Q: An arginine on a helix of the target, a bacterial BrnT family toxin, sits surrounded by the loops of an antibody Fv.

The toxin sequence is: MKIECNPAKDKINQKKHGISLAAAAGMDWSRATIIQDERYDYGEDRYWVVDYIDNGKRLYILACTMQGQIIRAISLRKANKREVKRYGKQD

The starting antibody is: VH: QVQLQESGGDLVKPGGSLRLSCAASGFELKFAEMNWVRQAPGKGLEWLSSINTNGRTINYADSVKGRFTISRDNAKNSLYLQMNSLRAEDTAVYYCARDYFEELDTWALKYWGQGTLVTVSS VL: QSALTQPPSASGSPGQSVTISCTGTSSDVENLEDASWYQQHPGKAPKLMIYEVSKRPSGVPDRFSGSKSGNTASLTVSGLQAEDEADYFCSSVGKNNLLVFGGGTKLTVL

Structure prediction before any mutation:
């Protein structure tokens, strides 16, 4: 899996969410929860990827597209409380 | 179009075992969270179990915990329910259902199969 | 014994409005911010009518509406039609991520 980031989208993400899209490379793609975005037909399939980045300390949500082995990052944000409850690590 | 089709419902004796299957089409199962729900004749709906996209998070209702096992085979686009130590109160129509992800924290089941009847009787 | 309580029946005449309640009976289902409603005709699978309290999936007419106040979610069916005669189930998720259904309400169109 290779992550690509549009520089303009990355600037927007850093301004809006305080994190670079490139940080998604720190997700564990063998364990990540990957859910297809069911709401929209964008002419391509969109996904949410739910995982921890910094050694499992904080849960993040990546919105992306997938084409073969390439993941195109759209947005990256911290999970909210409800998302942490549902998808968070259960020790 | 999204379709779910259950199979494997049968008449079994108490203490017996049965394996239900749910074939999915119109979407890739590996990107969906899946559920089993049952309905006893003339009764309401009872959620039984859920499994996340990669099979690492599984939940069971207390009524079936330890007797039923949910599993998935993403390569075959299929969901399973292994039912052991069956009891008369397990008699029901069994549905597989897919979570609706309008948002990641949506807790709703939009896509349902037609159901398969399991009868547990002597 | 469900953590969600519904009246067993409700009724109305064609063209009227009917409201079905769903009340959380334990702290595990308080607030009902994730409440959903399902319609089920005899011999058919349930159909999702409302999710997240008040949102409708595509294809569900706007005469079906949902709301909540405190521990009680409500489904309102306005402009009642004969095909609305069915069983209605609410659902919510508990604190331990277990989905719960209410006992169901049989809606009769008079």
């Amino acid at each position: 899996m290779k992550i690509e980031c549009n520089p303009a989208k990355d600037k927007i993400n850093q301004k809006k969410h305080g994190i670079s899209l490139a940080a998604a490379a720190g997700m564990d793609w063998s364990r990540a929860t990957i859910i297809q975005d069911e709401r929209y037909d964008y002419g391509e399939d969109r996904y949410w990827v739910v995982d921890y980045i910094d050694n499992g300390k904080r849960l993040y949500i990546l919105a992306c597209t997938m084409q073969g082995q390439i993941i195109r990052a759209i947005s990256l944000r911290k999970a909210n409380k409800r998302e942490v409850k549902r998808y968070g690590k259960q020790d | 179009q999204v379709q779910l089709q259950e199979s494997g419902g049968d008449l079994v004796k108490p203490g017996g075992s049965l394996r239900l299957s749910c074939a999915a089409s119109g979407f890739e199962l590996k990107f969906a969270e899946m559920n089993w729900v049952r309905q006893a004749p003339g009764k309401g709906l009872e959620w039984l179990s859920s499994i996340n996209t990669n099979g690492r998070t599984i939940n069971y209702a207390d009524s079936v915990k330890g007797r039923f096992t949910i599993s998935r085979d993403n390569a075959k686009n299929s969901l399973y329910l292994q039912m052991n130590s069956l009891r008369a109160e397990d008699t029901a129509v069994y549905y597989c259902a897919r979570d609706y992800f309008e948002e990641l924290d949506t807790w709703a089941l939009k896509y349902w199969g037609q159901g398969t009847l399991v009868t547990v009787s002597s | 014994q469900s953590a969600l309580t519904q009246p067993p029946s409700a009724s109305g005449s064609p063209g009227q409005s009917v409201t079905i309640s769903c009340t959380g009976t334990s702290s595990d289902v308080e607030n009902l911010e994730d409440a959903s409603w399902y319609q089920q005709h005899p011999g058919k699978a349930p159909k999702l009518m409302i999710y997240e309290v008040s949102k409708r999936p595509s294809g569900v007419p706007d005469r079906f509406s949902g709301s909540k106040s405190g521990n009680t979610a409500s489904l309102t069916v306005s402009g009642l039609q004969a095909e609305d005669e069915a069983d209605y189930f609410c659902s919510s998720v508990g604190k331990n991520n277990l989905l719960v259904f209410g006992g169901g309400t049989k809606l009769t169109v008079l």

What holds that arginine?

A: It is toxin Arg86, which forms salt bridges with HC Glu33 and HC Asp99 and lies against HC Phe101 and HC Trp107. HC and LC mark the antibody's heavy and light chains, each numbered sequentially, and unprefixed residues are the toxin's. All structures and binding effects here are computed, not measured.

Q: What do HC Phe101Trp and HC Leu104Asn do in CDR-H3?

A: HC Phe101 touches Ile35 as well as Arg86, while HC Leu104 sits in a pocket of Ile35, Trp48, Val50, Ile61, Glu83 and Tyr87. Predicted binding is far weaker, so the start remains the incumbent, the best design so far. The variant has no reliable placement. A polar amide probably suits this largely hydrophobic pocket poorly, though the bulkier tryptophan may contribute.

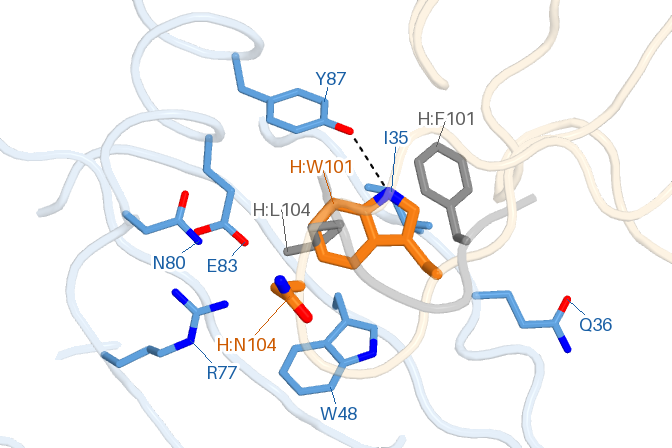
HC Phe101Trp and HC Leu104Asn, with old side chains gray, new ones orange, and toxin residues including Ile35, Trp48 and Tyr87 blue. In every panel, a dashed line is a polar contact in that particular model; only those that persist from model to model count as bonds in the text.

Q: What about HC Phe101Asp, HC Asp105Glu and HC Thr106Tyr?

A: Along the loop from the phenylalanine, HC Asp105 pairs with Arg82, and the HC Thr106 backbone hydrogen-bonds to Arg86. Computed binding goes down sharply. The modelled complex is too uncertain to show which replacement is responsible.

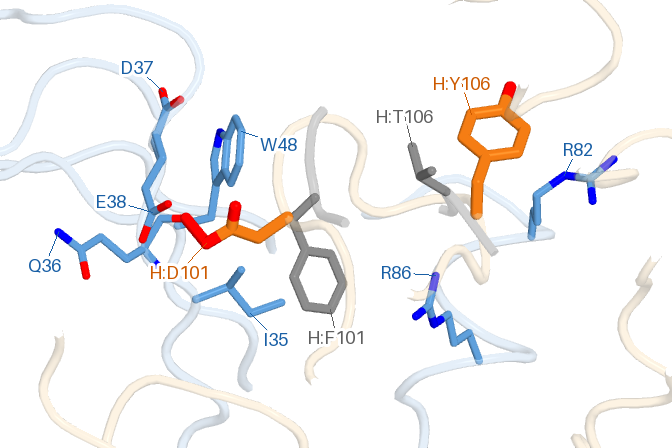
HC Phe101Asp and HC Thr106Tyr with toxin Ile35, Glu38, Arg82 and Arg86.

Q: And HC Thr53Glu with HC Leu104Val?

A: HC Thr53, in CDR-H2, grazes the strand from Thr33 to Ile35, and the leucine occupies the pocket. Predicted affinity is much lower, with no dependable binding geometry. Valine may be too short to fill the pocket, or glutamate may fit badly beside the strand.

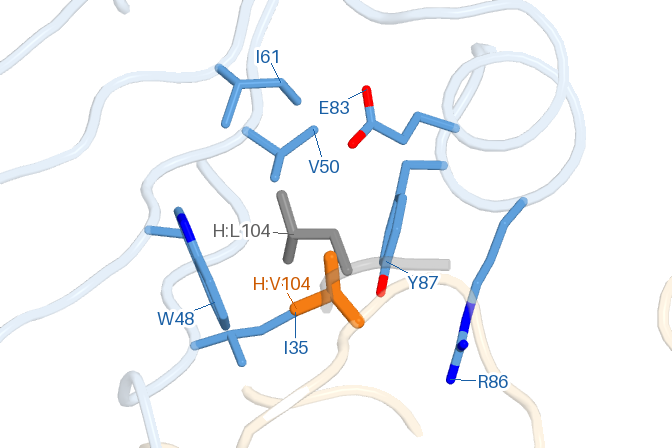
HC Leu104Val, laid onto the earlier design's pose, with toxin Ile35, Trp48, Val50, Ile61 and Tyr87.

Q: How do HC Phe31Ile, LC Glu33Asp and LC Asp34Ile fare?

A: HC Phe31, in CDR-H1, rests on Ile34, Gln36 and Tyr47 and pairs its backbone with that of Gln36. Both CDR-L1 acids only brush Arg82. This variant is predicted to bind far more weakly, and its contacts are unresolved. Losing the aromatic ring is a plausible cause, but it is not isolated.

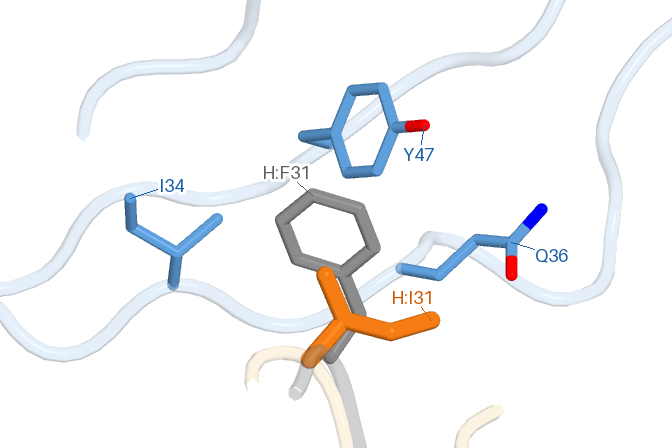
HC Phe31Ile with toxin Ile34, Gln36 and Tyr47.

Q: What happens with HC Leu104Tyr and HC Tyr111Trp?

A: These replace the pocket leucine and a CDR-H3 tyrosine that just reaches Glu38. They are expected to reduce affinity greatly. No trustworthy arrangement emerges, perhaps because tyrosine is too large for the pocket.

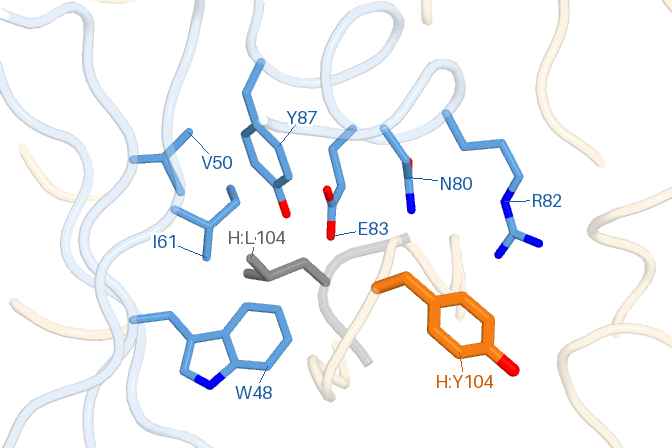
HC Leu104Tyr with toxin Trp48, Val50, Ile61, Glu83 and Tyr87.

Q: And HC Asp99Phe with HC Glu103Ser?

A: Both are in CDR-H3, where the aspartate pairs with Arg86 and the glutamate skims Trp48. Predicted binding is stronger, and this variant becomes the incumbent. HC Phe99 only brushes Glu38 and Arg86, and HC Ser103 still skims Trp48. HC Tyr111 gains a hydrogen bond to Glu38, while HC Asp105 loses its backbone bond to Arg82. With a salt bridge also gone, the contacts do not readily explain the gain, although shedding negative charge near Glu38 might help.

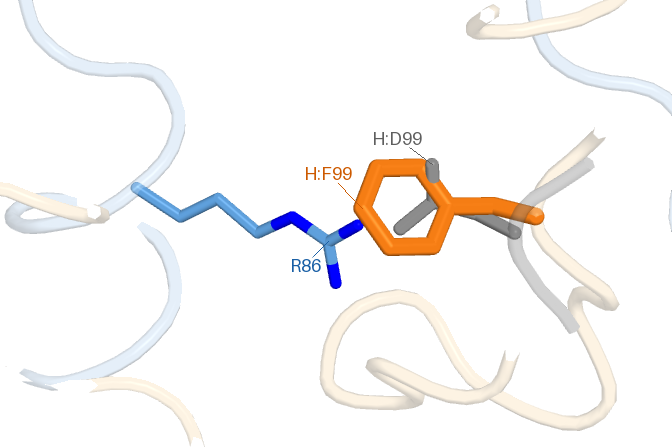
HC Asp99Phe with toxin Arg86.

Q: On that background, what do HC Glu102Lys and HC Asp105Thr do?

A: HC Glu102 lies against Arg39, and HC Asp105 has its salt bridge with Arg82. Computed binding goes up, so both replacements carry forward. The lysine still lies against Arg39, and the threonine gives up the bridge but contacts both Arg82 and Glu83. HC Phe101 also gains packing against Glu38. Each of these arginines has an acidic neighbour, so removing the antibody's acids may ease repulsion.

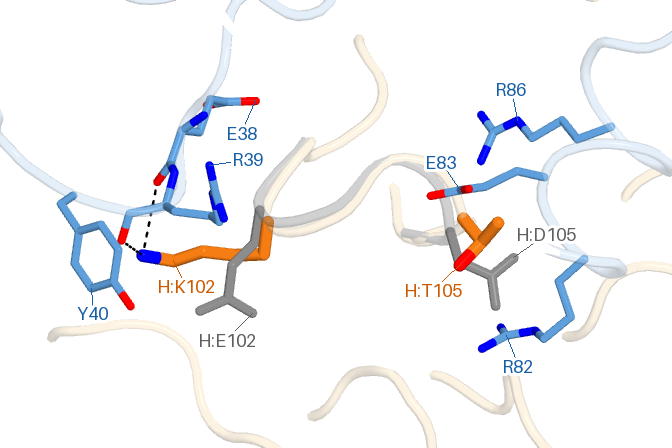
HC Asp105Thr and HC Glu102Lys with toxin Glu38, Arg39, Arg82 and Glu83.

Q: What about HC Thr53Ser and HC Ser103Gly?

A: The old residues make only glancing contact, with the strand around Ile34 and with Trp48 respectively. Predicted affinity is essentially unchanged, and the incumbent stays. HC Ser53 hydrogen-bonds to the Ile34 backbone and HC Asn54 to Thr33, but HC Phe101 comes off Arg86. These shifts may cancel.

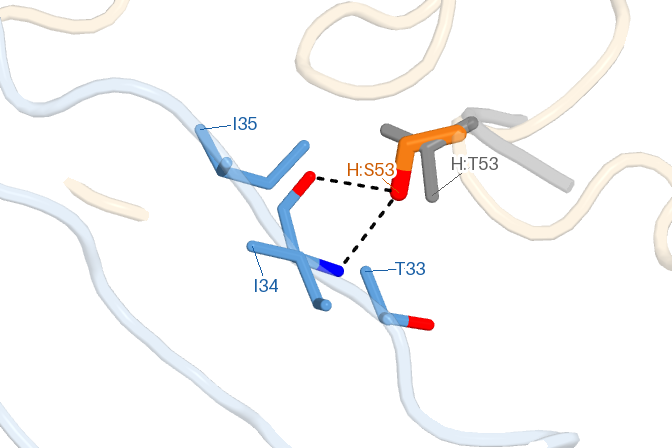
HC Thr53Ser with toxin Thr33, Ile34 and Ile35.

Q: How do HC Phe99Asp, HC Phe101Asp and HC Thr105Asp fare together?

A: HC Phe99 brushes Glu38 and Arg86, HC Phe101 presses on both and on Ile35, and HC Thr105 meets Arg82 and Glu83. Predicted binding is much weaker. The starting salt bridges to Arg86 and Arg82 return, but HC Asp101 puts a negative charge beside Glu38 and no longer lies against Arg86. Three added acids are probably more than this surface tolerates.

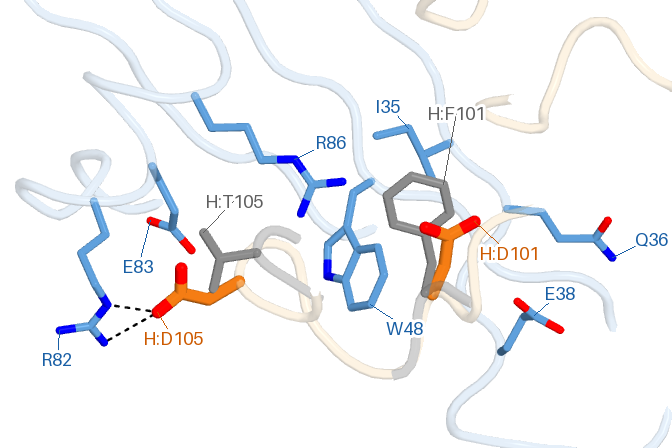
HC Phe101Asp and HC Thr105Asp with toxin Ile35, Glu38, Arg82, Glu83 and Arg86.

Q: And HC Phe101Asp paired with HC Arg56Ser?

A: The same phenylalanine goes, along with a CDR-H2 arginine that leans on Arg31. Computed binding holds about level, and neither replacement is kept. HC Ser56 makes no lasting contact. HC Asp101 again sits near the like charge of Glu38 while keeping the backbone bonds to it, and HC Glu33 gains a hydrogen bond to Tyr87. The ring therefore seems dispensable, though separating two arginines may offset a cost of the aspartate.

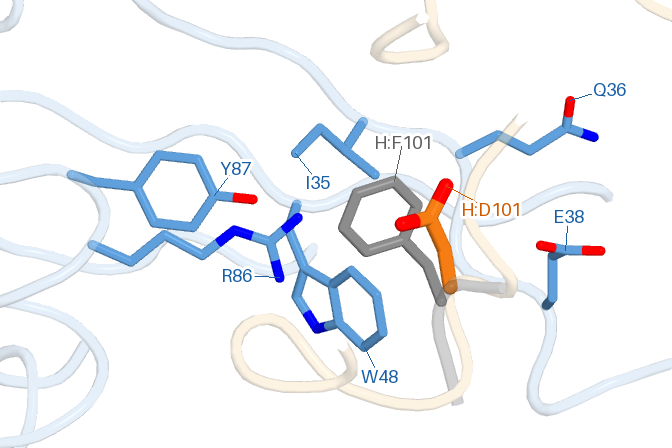
HC Phe101Asp with toxin Ile35, Glu38, Arg86 and Tyr87.

Q: What do HC Leu104Tyr and LC Asn97Leu do?

A: HC Leu104 fills the pocket, and LC Asn97, in CDR-L3, hydrogen-bonds to the Lys85 backbone. The pair is expected to reduce affinity sharply. The tyrosine packs only against Glu83, abandoning the hydrophobic lining, and LC Leu97 touches Lys85 without the hydrogen bond. Both variants with this tyrosine fare badly, which suggests a poor fit, although neither has it alone.

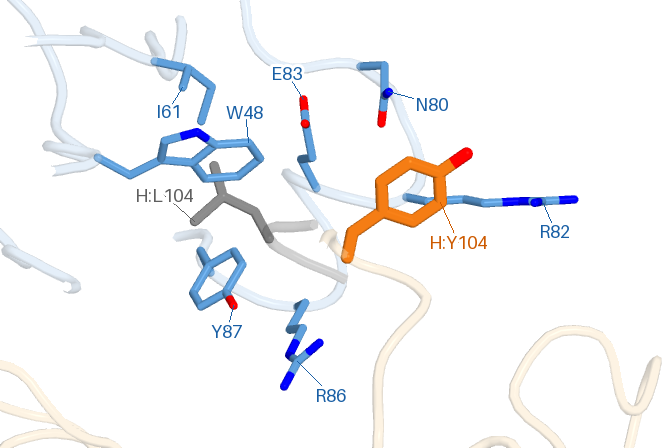
HC Leu104Tyr with toxin Trp48, Ile61, Glu83 and Tyr87.

Q: What about HC Phe99His and HC Thr106Arg?

A: The phenylalanine lightly touches Glu38 and Arg86, and the threonine's backbone bonds to Arg86. Predicted affinity is far lower. Histidine keeps the light contacts, but HC Arg106 loses the bond and brings positive charge close to Arg82. HC Phe101 and HC Leu104 also lose contacts with Arg86, so repulsion may be unsettling the loop.

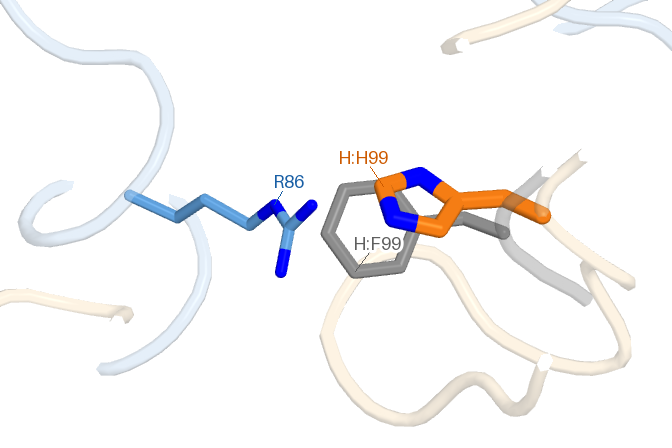
HC Phe99His with toxin Arg86.

Q: And HC Phe31Leu, HC Glu33Ile and HC Phe99Leu?

A: In CDR-H1, HC Phe31 covers Ile34, Gln36 and Tyr47, and HC Glu33 pairs with Arg86, which HC Phe99 merely grazes. Computed binding goes down steeply. HC Leu31 reaches the same patch without the backbone bond to Gln36, and the other two new residues make only faint contact. Arg86 loses its remaining salt bridge, a likely part of the cost.

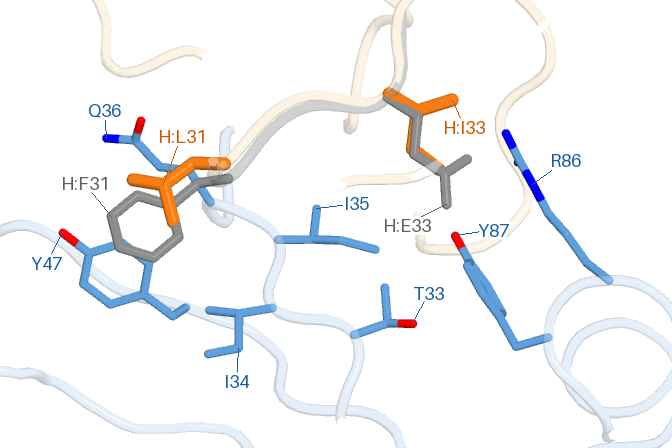
HC Phe31Leu and HC Glu33Ile with toxin Ile34, Gln36, Tyr47, Arg86 and Tyr87.

Q: How do HC Phe31Trp and HC Arg98Thr fare?

A: The phenylalanine sits on that same patch, and HC Arg98, in CDR-H3, forms a salt bridge with Glu38. The variant is predicted to bind much more weakly. Tryptophan covers the patch but lacks the backbone bond, threonine makes no stable contact, and nearby CDR-H3 residues lose packing against Glu38 and Arg39. Either replacement could be responsible.

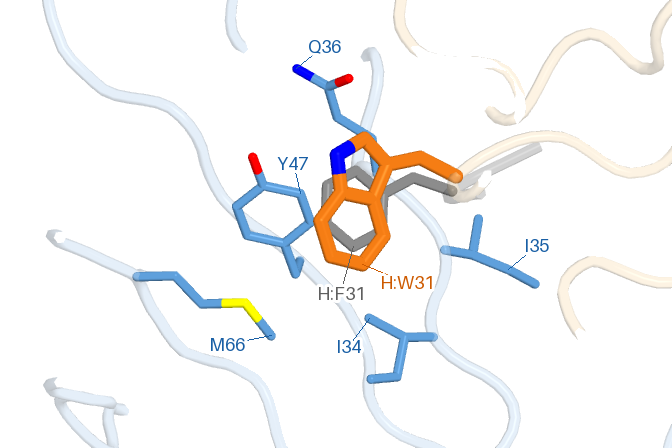
HC Phe31Trp with toxin Ile34, Gln36 and Tyr47.

Q: What happens with HC Asn52Ser, HC Phe101Asn and HC Leu109Phe?

A: HC Asn52, in CDR-H2, skims Thr33. In CDR-H3, HC Phe101 lies against Ile35, Glu38 and Arg86, while HC Leu109 has no persistent toxin contact. Predicted binding is stronger, making this the incumbent. HC Asn101 keeps the packing on Ile35 and Glu38 and the backbone bonds to Glu38, and adds a hydrogen bond to the Gln36 backbone. Tyr87 gains a bond from HC Glu33 and loses one from HC Leu104.

A neutral amide plausibly supplies hydrogen bonding without aspartate's repulsion of Glu38. HC Ser52 and HC Phe109 do not consistently touch the toxin but could shape the loops, so the credit belongs to the three together.

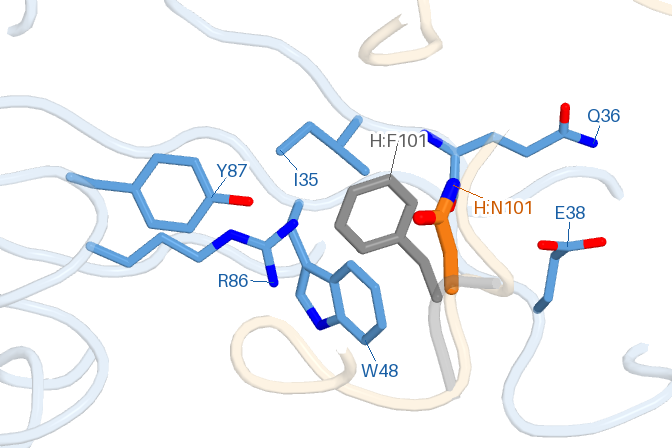
HC Phe101Asn with toxin Ile35, Gln36, Glu38, Arg86 and Tyr87.

Q: Which design comes out best overall?

A: This incumbent does, and it is predicted to bind far more tightly than the start, with a confidently modelled interface. Its LC is unchanged, and its HC carries Asn52Ser, Asp99Phe, Phe101Asn, Glu102Lys, Glu103Ser, Asp105Thr and Leu109Phe.

Its sequence is: VH: QVQLQESGGDLVKPGGSLRLSCAASGFELKFAEMNWVRQAPGKGLEWLSSISTNGRTINYADSVKGRFTISRDNAKNSLYLQMNSLRAEDTAVYYCARFYNKSLTTWAFKYWGQGTLVTVSS VL: QSALTQPPSASGSPGQSVTISCTGTSSDVENLEDASWYQQHPGKAPKLMIYEVSKRPSGVPDRFSGSKSGNTASLTVSGLQAEDEADYFCSSVGKNNLLVFGGGTKLTVL

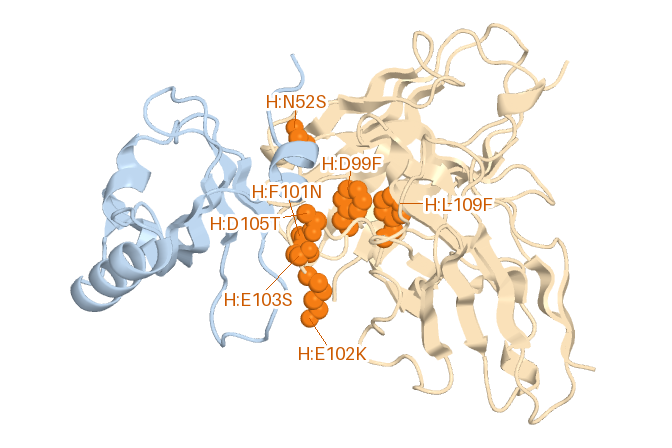
The whole final complex, with the toxin pale blue, the antibody pale orange and side chains that differ from the start as orange spheres.

Q: What does this toxin want from a binder?

A: The predictions favor two hydrophobic anchors: HC Leu104 in the pocket around Trp48, and HC Phe31 on Ile34, Gln36 and Tyr47. They favor keeping two charge pairs, HC Glu33 with Arg86 and HC Arg98 with Glu38, along with the backbone bonds from HC Leu104 and HC Thr106 to Arg86. Around these, they favor a less acidic CDR-H3, with phenylalanine at HC 99, a neutral amide at HC 101, lysine at HC 102 and small uncharged side chains at HC 103 and HC 105.

They argue against resizing either anchor, putting a polar group in the pocket, crowding acids into CDR-H3, or placing arginine at HC 106 near Arg82. Because every variant combines replacements, each preference at a single position remains an inference.